# Mutations in a minibinder against an Actinomycetes carrier domain-containing protein

The target was a carrier domain-containing protein from Actinomycetes.

Target sequence: MAKVLRDLREREIRLLDELASTLEAPPHLISLISSVLSRQTDVKTEHLQPTDDLWAAGLTSLESVRVMIGLEDELGIEFPTSLLARNTFGSIAAIAEAIGGLLAGTSNTAEGQVGR

Starting binder sequence: NSRRRRRRPVTKAEEDAAIERAAPIAIPVVARRLASGSLPPSPEAVSRLRTHLITFIADDIIDNL

All structures and binding outcomes described here were predicted by computation, and none was measured in a laboratory.

Candidate 1. In the binder's second helix, leucine 53 was changed to arginine and aspartate 60 to alanine. Against the target, this form was predicted to perform far worse than the incumbent, the starting design. Leu53 had rested against target Leu84, while Asp60 had hydrogen-bonded to the backbone of target Ser61 and formed a salt bridge with target Arg86. No reliable bound structure emerged. Either placing a charge against a hydrophobic residue or removing the salt bridge could have been responsible.

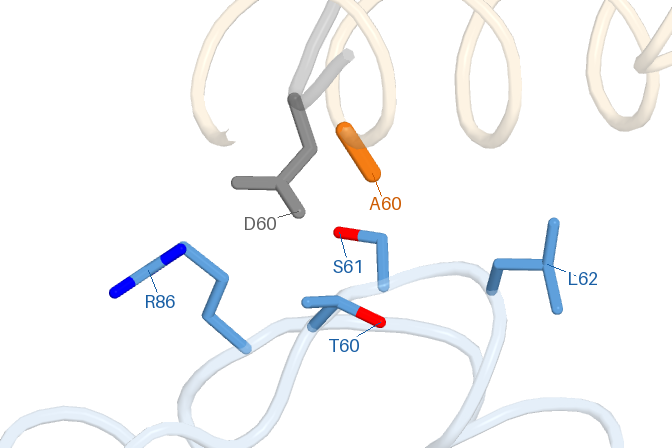
Aspartate 60 to alanine, overlaid on the earlier design's pose, with the old side chain gray, the new one orange and target Thr60, Ser61, Leu62 and Arg86 blue. Each close-up shows one of several predicted models, with close polar atoms joined by dashes; the text goes by what most predictions agree on, which may be fewer bonds.

Candidate 2. Binder arginine 33 was changed to asparagine and phenylalanine 56 to serine. The predicted interaction suffered badly relative to the incumbent. Arg33, in the first helix, had paired with target Glu72 and hydrogen-bonded to the backbone of target Phe79. Phe56, in the second, had nestled among target Ser61, Val65, Leu84, Ala85 and Arg86. The candidate could not be placed confidently, perhaps because the shorter side chains fell short of these partners.

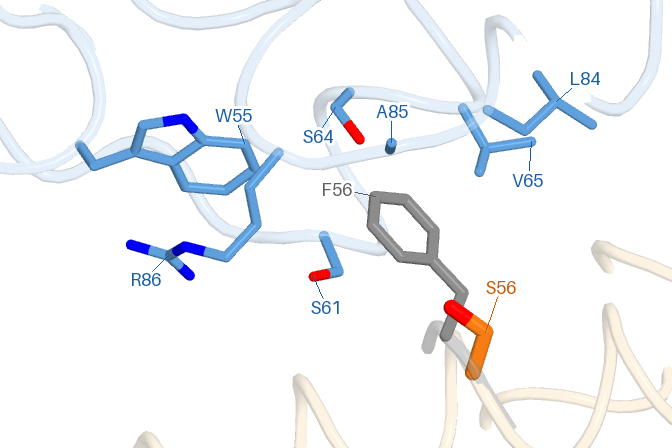
Phenylalanine 56 to serine, overlaid on the earlier pose, near target Ser61, Val65, Leu84 and Arg86.

Candidate 3. With isoleucine 57 changed to threonine in its second helix, the binder was predicted to underperform the incumbent by a wide margin. Ile57 had lain against target Leu62 and Val65, and without it the binding position became uncertain. Threonine is similarly branched but smaller and polar, which suggested that this spot needed hydrophobic cover.

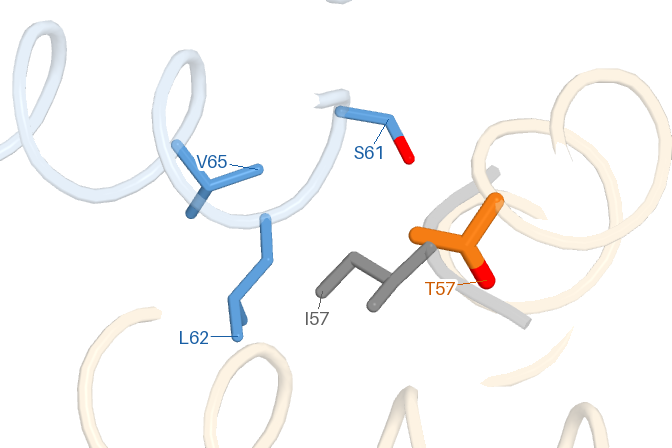
Isoleucine 57 to threonine, beside target Ser61, Leu62 and Val65.

Candidate 4. Binder arginine 32 to lysine and arginine 33 to aspartate were set against the incumbent, which held a large advantage in predicted binding. Both arginines had formed salt bridges with target Glu72, and Arg32 also with target Asp73. No dependable complex was found. Lysine kept the positive charge, whereas aspartate reversed it and may have been repelled by this acidic patch, though the two effects were not separated.

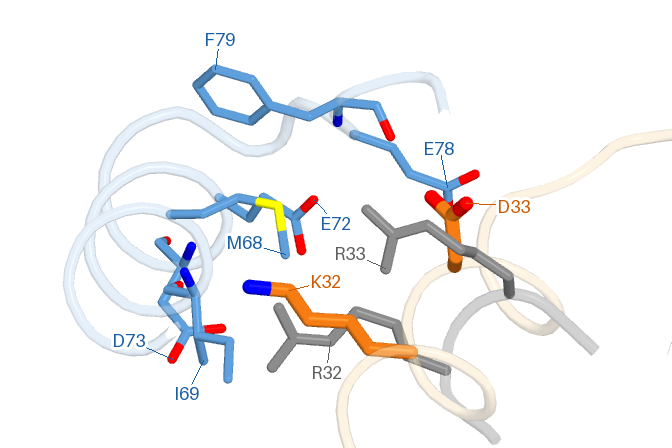
Arginine 32 to lysine and arginine 33 to aspartate, overlaid on the earlier pose, near target Glu72, Asp73, Glu78 and Phe79.

Candidate 5. This candidate carried arginine 21 to lysine and isoleucine 25 to threonine in the first helix, and its predicted binding was stronger than the incumbent's. Arg21 had only grazed target Leu62, whereas Lys21 settled against it. Ile25 had contacted target Leu62 and Val65, and Thr25 kept only Val65. Lysine's flexible hydrocarbon stem may have taken over covering the leucine, but neither mutation was tested alone. Both were carried forward.

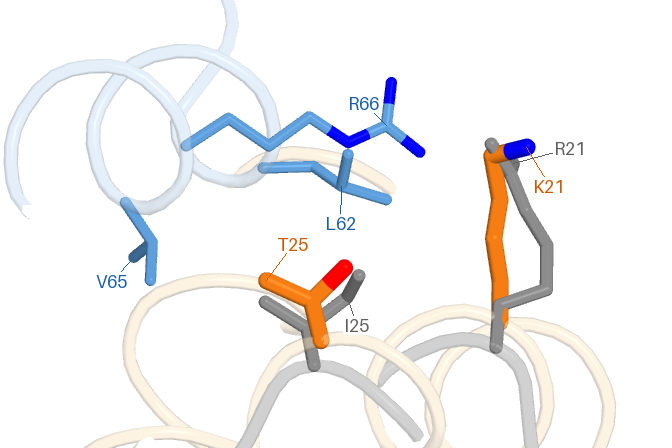
Arginine 21 to lysine and isoleucine 25 to threonine, with target Leu62, Val65 and Arg66.

Candidate 6. With binder serine 38 changed to asparagine and phenylalanine 56 to alanine, predicted engagement of the target was far poorer than with the incumbent. Ser38, in the loop between the helices, had hydrogen-bonded to target Glu78, and Phe56 had covered the surface around target Val65 and Leu84. The candidate had no clear binding position, which could have reflected the missing ring, a disturbed loop contact or both.

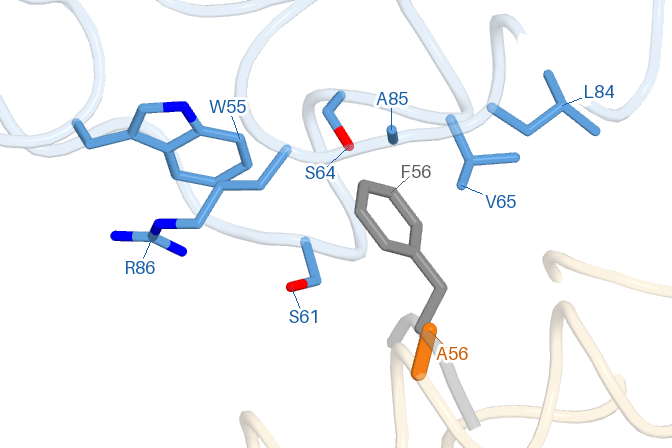
Phenylalanine 56 to alanine, among target Ser61, Val65, Leu84 and Ala85.

Candidate 7. Binder threonine 25 was changed to arginine and arginine 32 to asparagine. This form was predicted to perform much worse against the target than the incumbent. Thr25 had touched target Val65, and Arg32 had paired with target Glu72 and Asp73. The new contacts could not be established. A long, charged residue may have fitted poorly beside the valine, and neutral asparagine could not replace the salt bridges.

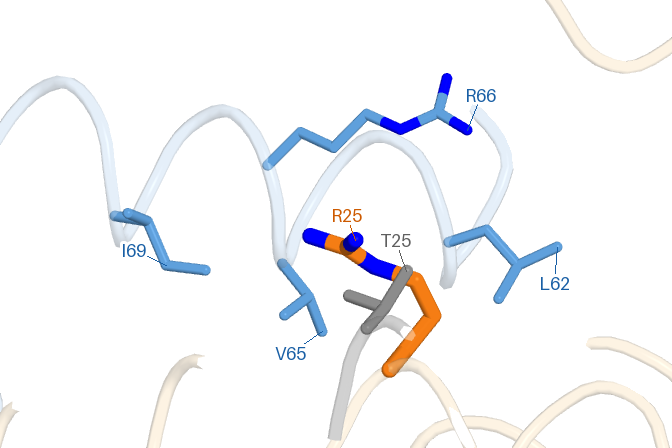
Threonine 25 to arginine, near target Leu62, Val65, Arg66 and Ile69.

Candidate 8. Binder phenylalanine 56 was changed to tyrosine, and the predicted interaction benefited relative to the incumbent. Tyr56 kept the hydrogen bond from its backbone to target Ser61 and the packing against target Ser61, Val65, Leu84 and Ala85. It gave up contact with target Arg86 but gained a hydrogen bond to target Ser64, presumably through the added hydroxyl, which may have accounted for the improvement. This candidate became the incumbent.

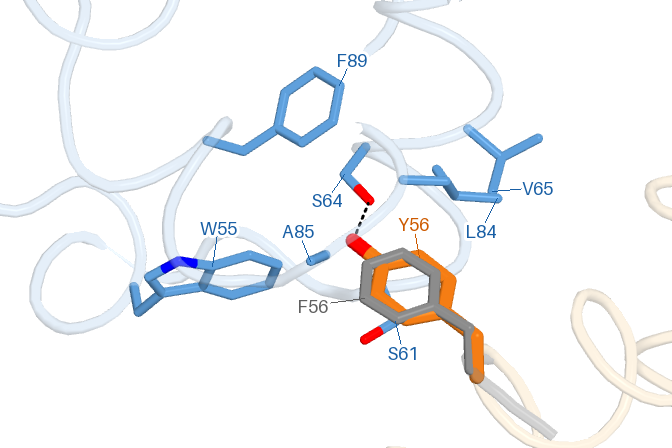
Phenylalanine 56 to tyrosine, with target Ser61, Ser64, Val65, Leu84 and Ala85.

Candidate 9. With arginine 32 changed to tryptophan and tyrosine 56 to serine, the binder was predicted to fall far short of the incumbent. Arg32 had leaned on target Ile69 while bridging to target Glu72 and Asp73, and Tyr56 had occupied the site by target Val65 and Leu84. No trustworthy arrangement was obtained, plausibly because tryptophan lacked the charge for one site and serine the bulk for the other.

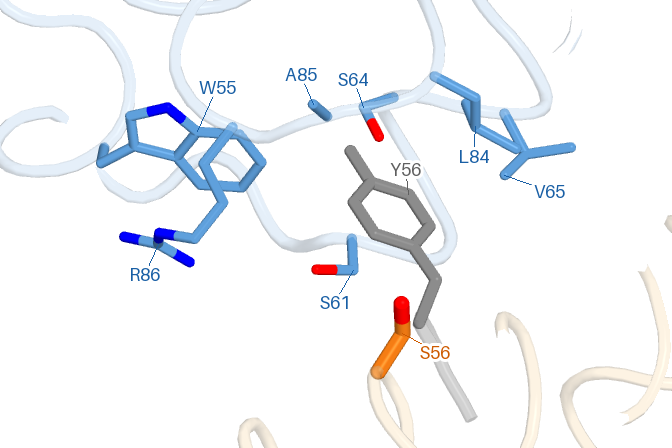
Tyrosine 56 to serine, overlaid on the earlier pose, near target Ser61, Ser64, Val65 and Leu84.

Candidate 10. Histidine 52 to glycine, in the binder's second helix, gave roughly a tie with the incumbent in predicted binding. His52 had touched target Thr81 and hydrogen-bonded to the backbone of target Leu84. Gly52 made no lasting contact, and binder Leu53 also lost its contact with that leucine. These interactions therefore seemed to contribute little overall. The mutation was not kept.

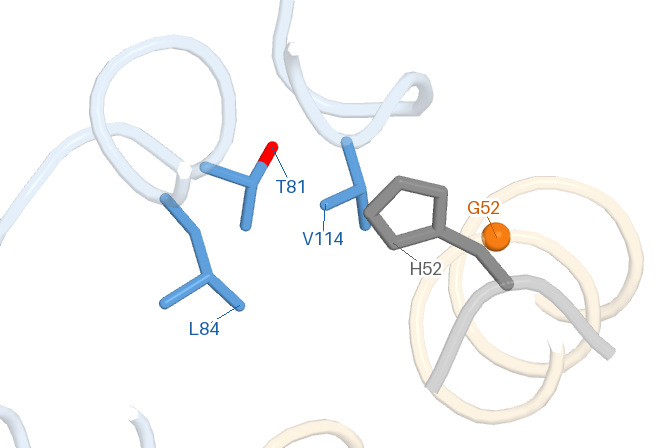
Histidine 52 to glycine, with target Thr81, Leu84 and Val114.

Candidate 11. Binder arginine 33 to asparagine was assessed alone, and predicted binding was far weaker than the incumbent's. Arg33 had formed salt bridges with target Glu72 and Glu78 and a hydrogen bond to the backbone of target Phe79. The candidate found no convincing position on the target, probably because asparagine had neither the charge nor the reach to hold these partners.

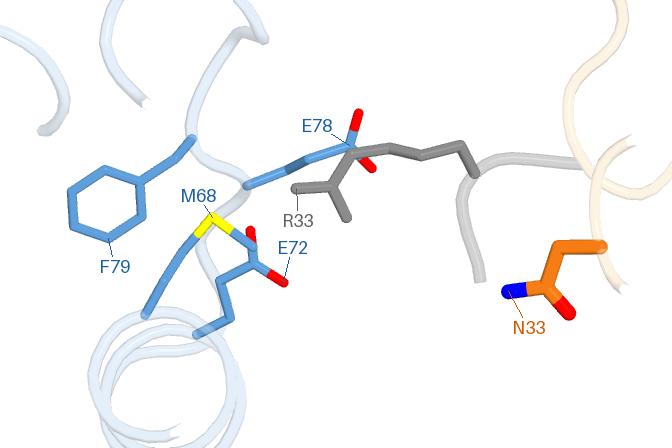
Arginine 33 to asparagine, overlaid on the earlier pose, near target Met68, Glu72, Glu78 and Phe79.

Candidate 12. With isoleucine 27 changed to glutamate and proline 28 to isoleucine in the binder's first helix, the target was predicted to be engaged better than by the incumbent. Neither old residue had made a persistent contact, nor did Glu27. Ile28 only brushed target Ile69, while binder Thr25 gained contact with target Leu62. These small shifts hardly explained the result. Removing proline, which interrupts backbone hydrogen bonding, may have steadied the helix, though glutamate could also have helped. Both mutations were carried forward.

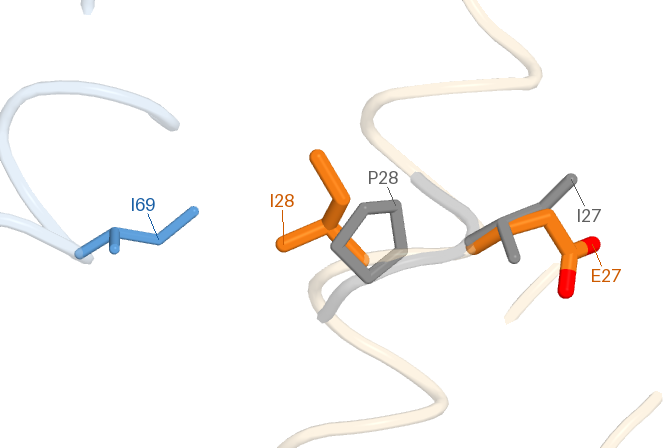
Isoleucine 27 to glutamate and proline 28 to isoleucine, with target Ile69.

Candidate 13. Binder tyrosine 56 was returned to phenylalanine, and this form was predicted to perform about on a par with the incumbent. Phe56 lost the hydrogen bond to target Ser64 and the contact with target Leu84, but regained target Arg86. Tyrosine's earlier advantage thus seemed to depend on the surrounding sequence, and its extra hydrogen bond appeared dispensable here. Tyr56 stayed.

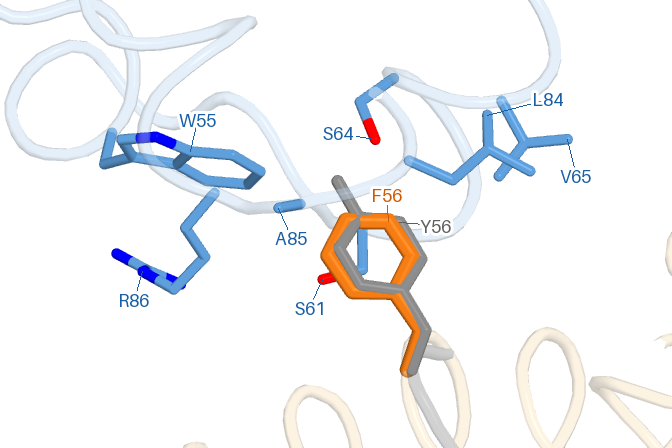
Tyrosine 56 to phenylalanine, among target Ser61, Ser64, Val65, Leu84 and Arg86.

Candidate 14. Binder arginine 32 was changed to tyrosine, and the predicted interaction suffered severely compared with the incumbent. Tyr32 still lay against target Ile69, but the salt bridges to target Glu72 and Asp73 were gone. Because the packing survived, the result pointed to positive charge as this position's main contribution.

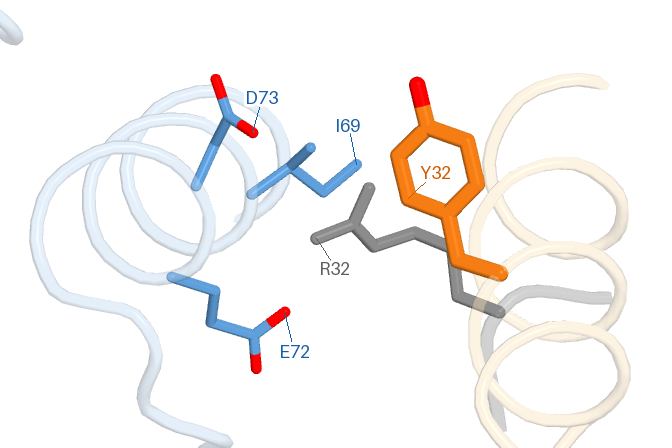
Arginine 32 to tyrosine, beside target Ile69, Glu72 and Asp73.

Candidate 15. With arginine 32 changed to lysine and tyrosine 56 to isoleucine, the binder was predicted to roughly match the incumbent. Lys32 preserved the salt bridges to target Glu72 and Asp73. Ile56 only skimmed target Ser61 and Leu84, binder Leu49 and His52 left target Thr81, and His52 lost its bond to the target backbone. Meanwhile, binder Thr25 gained a hydrogen bond to target Arg66, and binder Ile28 settled against target Ile69. Gains along the first helix may have offset losses along the second. Neither mutation was kept.

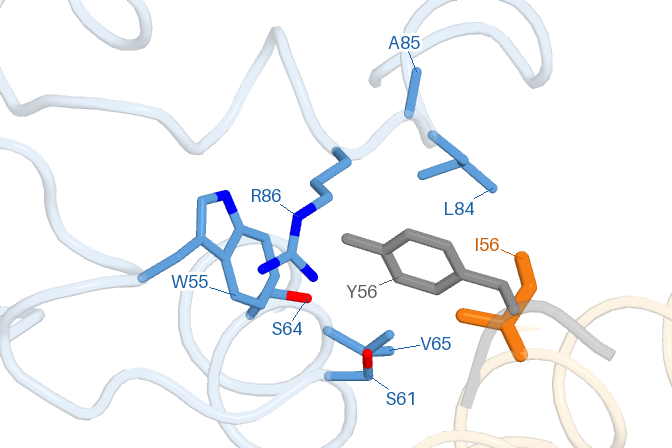
Tyrosine 56 to isoleucine, near target Ser61, Ser64, Val65 and Leu84.

Candidate 16. Binder arginine 32 to tyrosine and tyrosine 56 to phenylalanine were compared together with the incumbent, and the advantage in predicted binding went to the incumbent. Tyr32 again kept target Ile69 without the salt bridges, while Phe56 traded the bond to target Ser64 for contact with target Arg86. Binder His52 and Leu53 gained packing against target Leu84 and Val65 respectively, and binder Leu49 left target Thr81. The setback was smaller than in candidate 14, possibly because the added packing partly compensated for the missing charge.

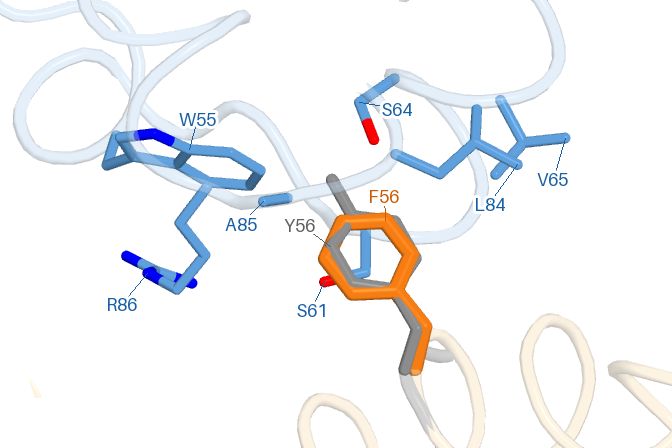
Tyrosine 56 to phenylalanine, with target Ser64, Val65, Leu84, Ala85 and Arg86.

The best design was candidate 12, predicted to bind far better than the starting binder. It carried arginine 21 to lysine, isoleucine 25 to threonine, isoleucine 27 to glutamate, proline 28 to isoleucine and phenylalanine 56 to tyrosine.

Final binder sequence: NSRRRRRRPVTKAEEDAAIEKAAPTAEIVVARRLASGSLPPSPEAVSRLRTHLITYIADDIIDNL

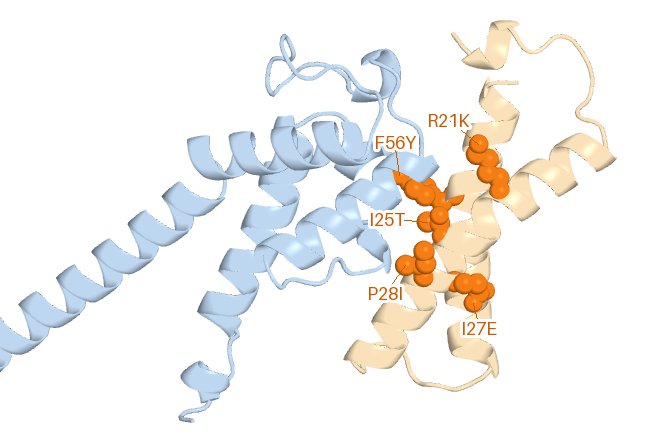
The whole final complex, with the target pale blue, the binder pale orange and the side chains that differ from the start as orange spheres.

The predictions favored long, positively charged side chains at binder positions 32 and 33, facing target Glu72, Asp73 and Glu78. Arginine served at both, and lysine kept the salt bridges at 32 in one paired change. They also favored hydrophobic cover for target Leu62 and Val65, supplied by binder Ile57 with support from Lys21 and Thr25. At binder position 56, tyrosine did at least as well as phenylalanine, and isoleucine was tolerated in a candidate whose contacts shifted elsewhere. Glu27 with Ile28 was preferred to the original proline-containing pair in the first helix.

Binder His52 appeared dispensable. Binder Val29, Ser36, Ser38, Leu49, Leu53 and Asp60 also lined the final interface, but their individual contributions were not isolated. The predictions argued most clearly against losing the positive charge at 32 or 33 and against a smaller, polar residue at 57. Serine or alanine at 56 also looked worth avoiding, although each was tried only alongside another mutation.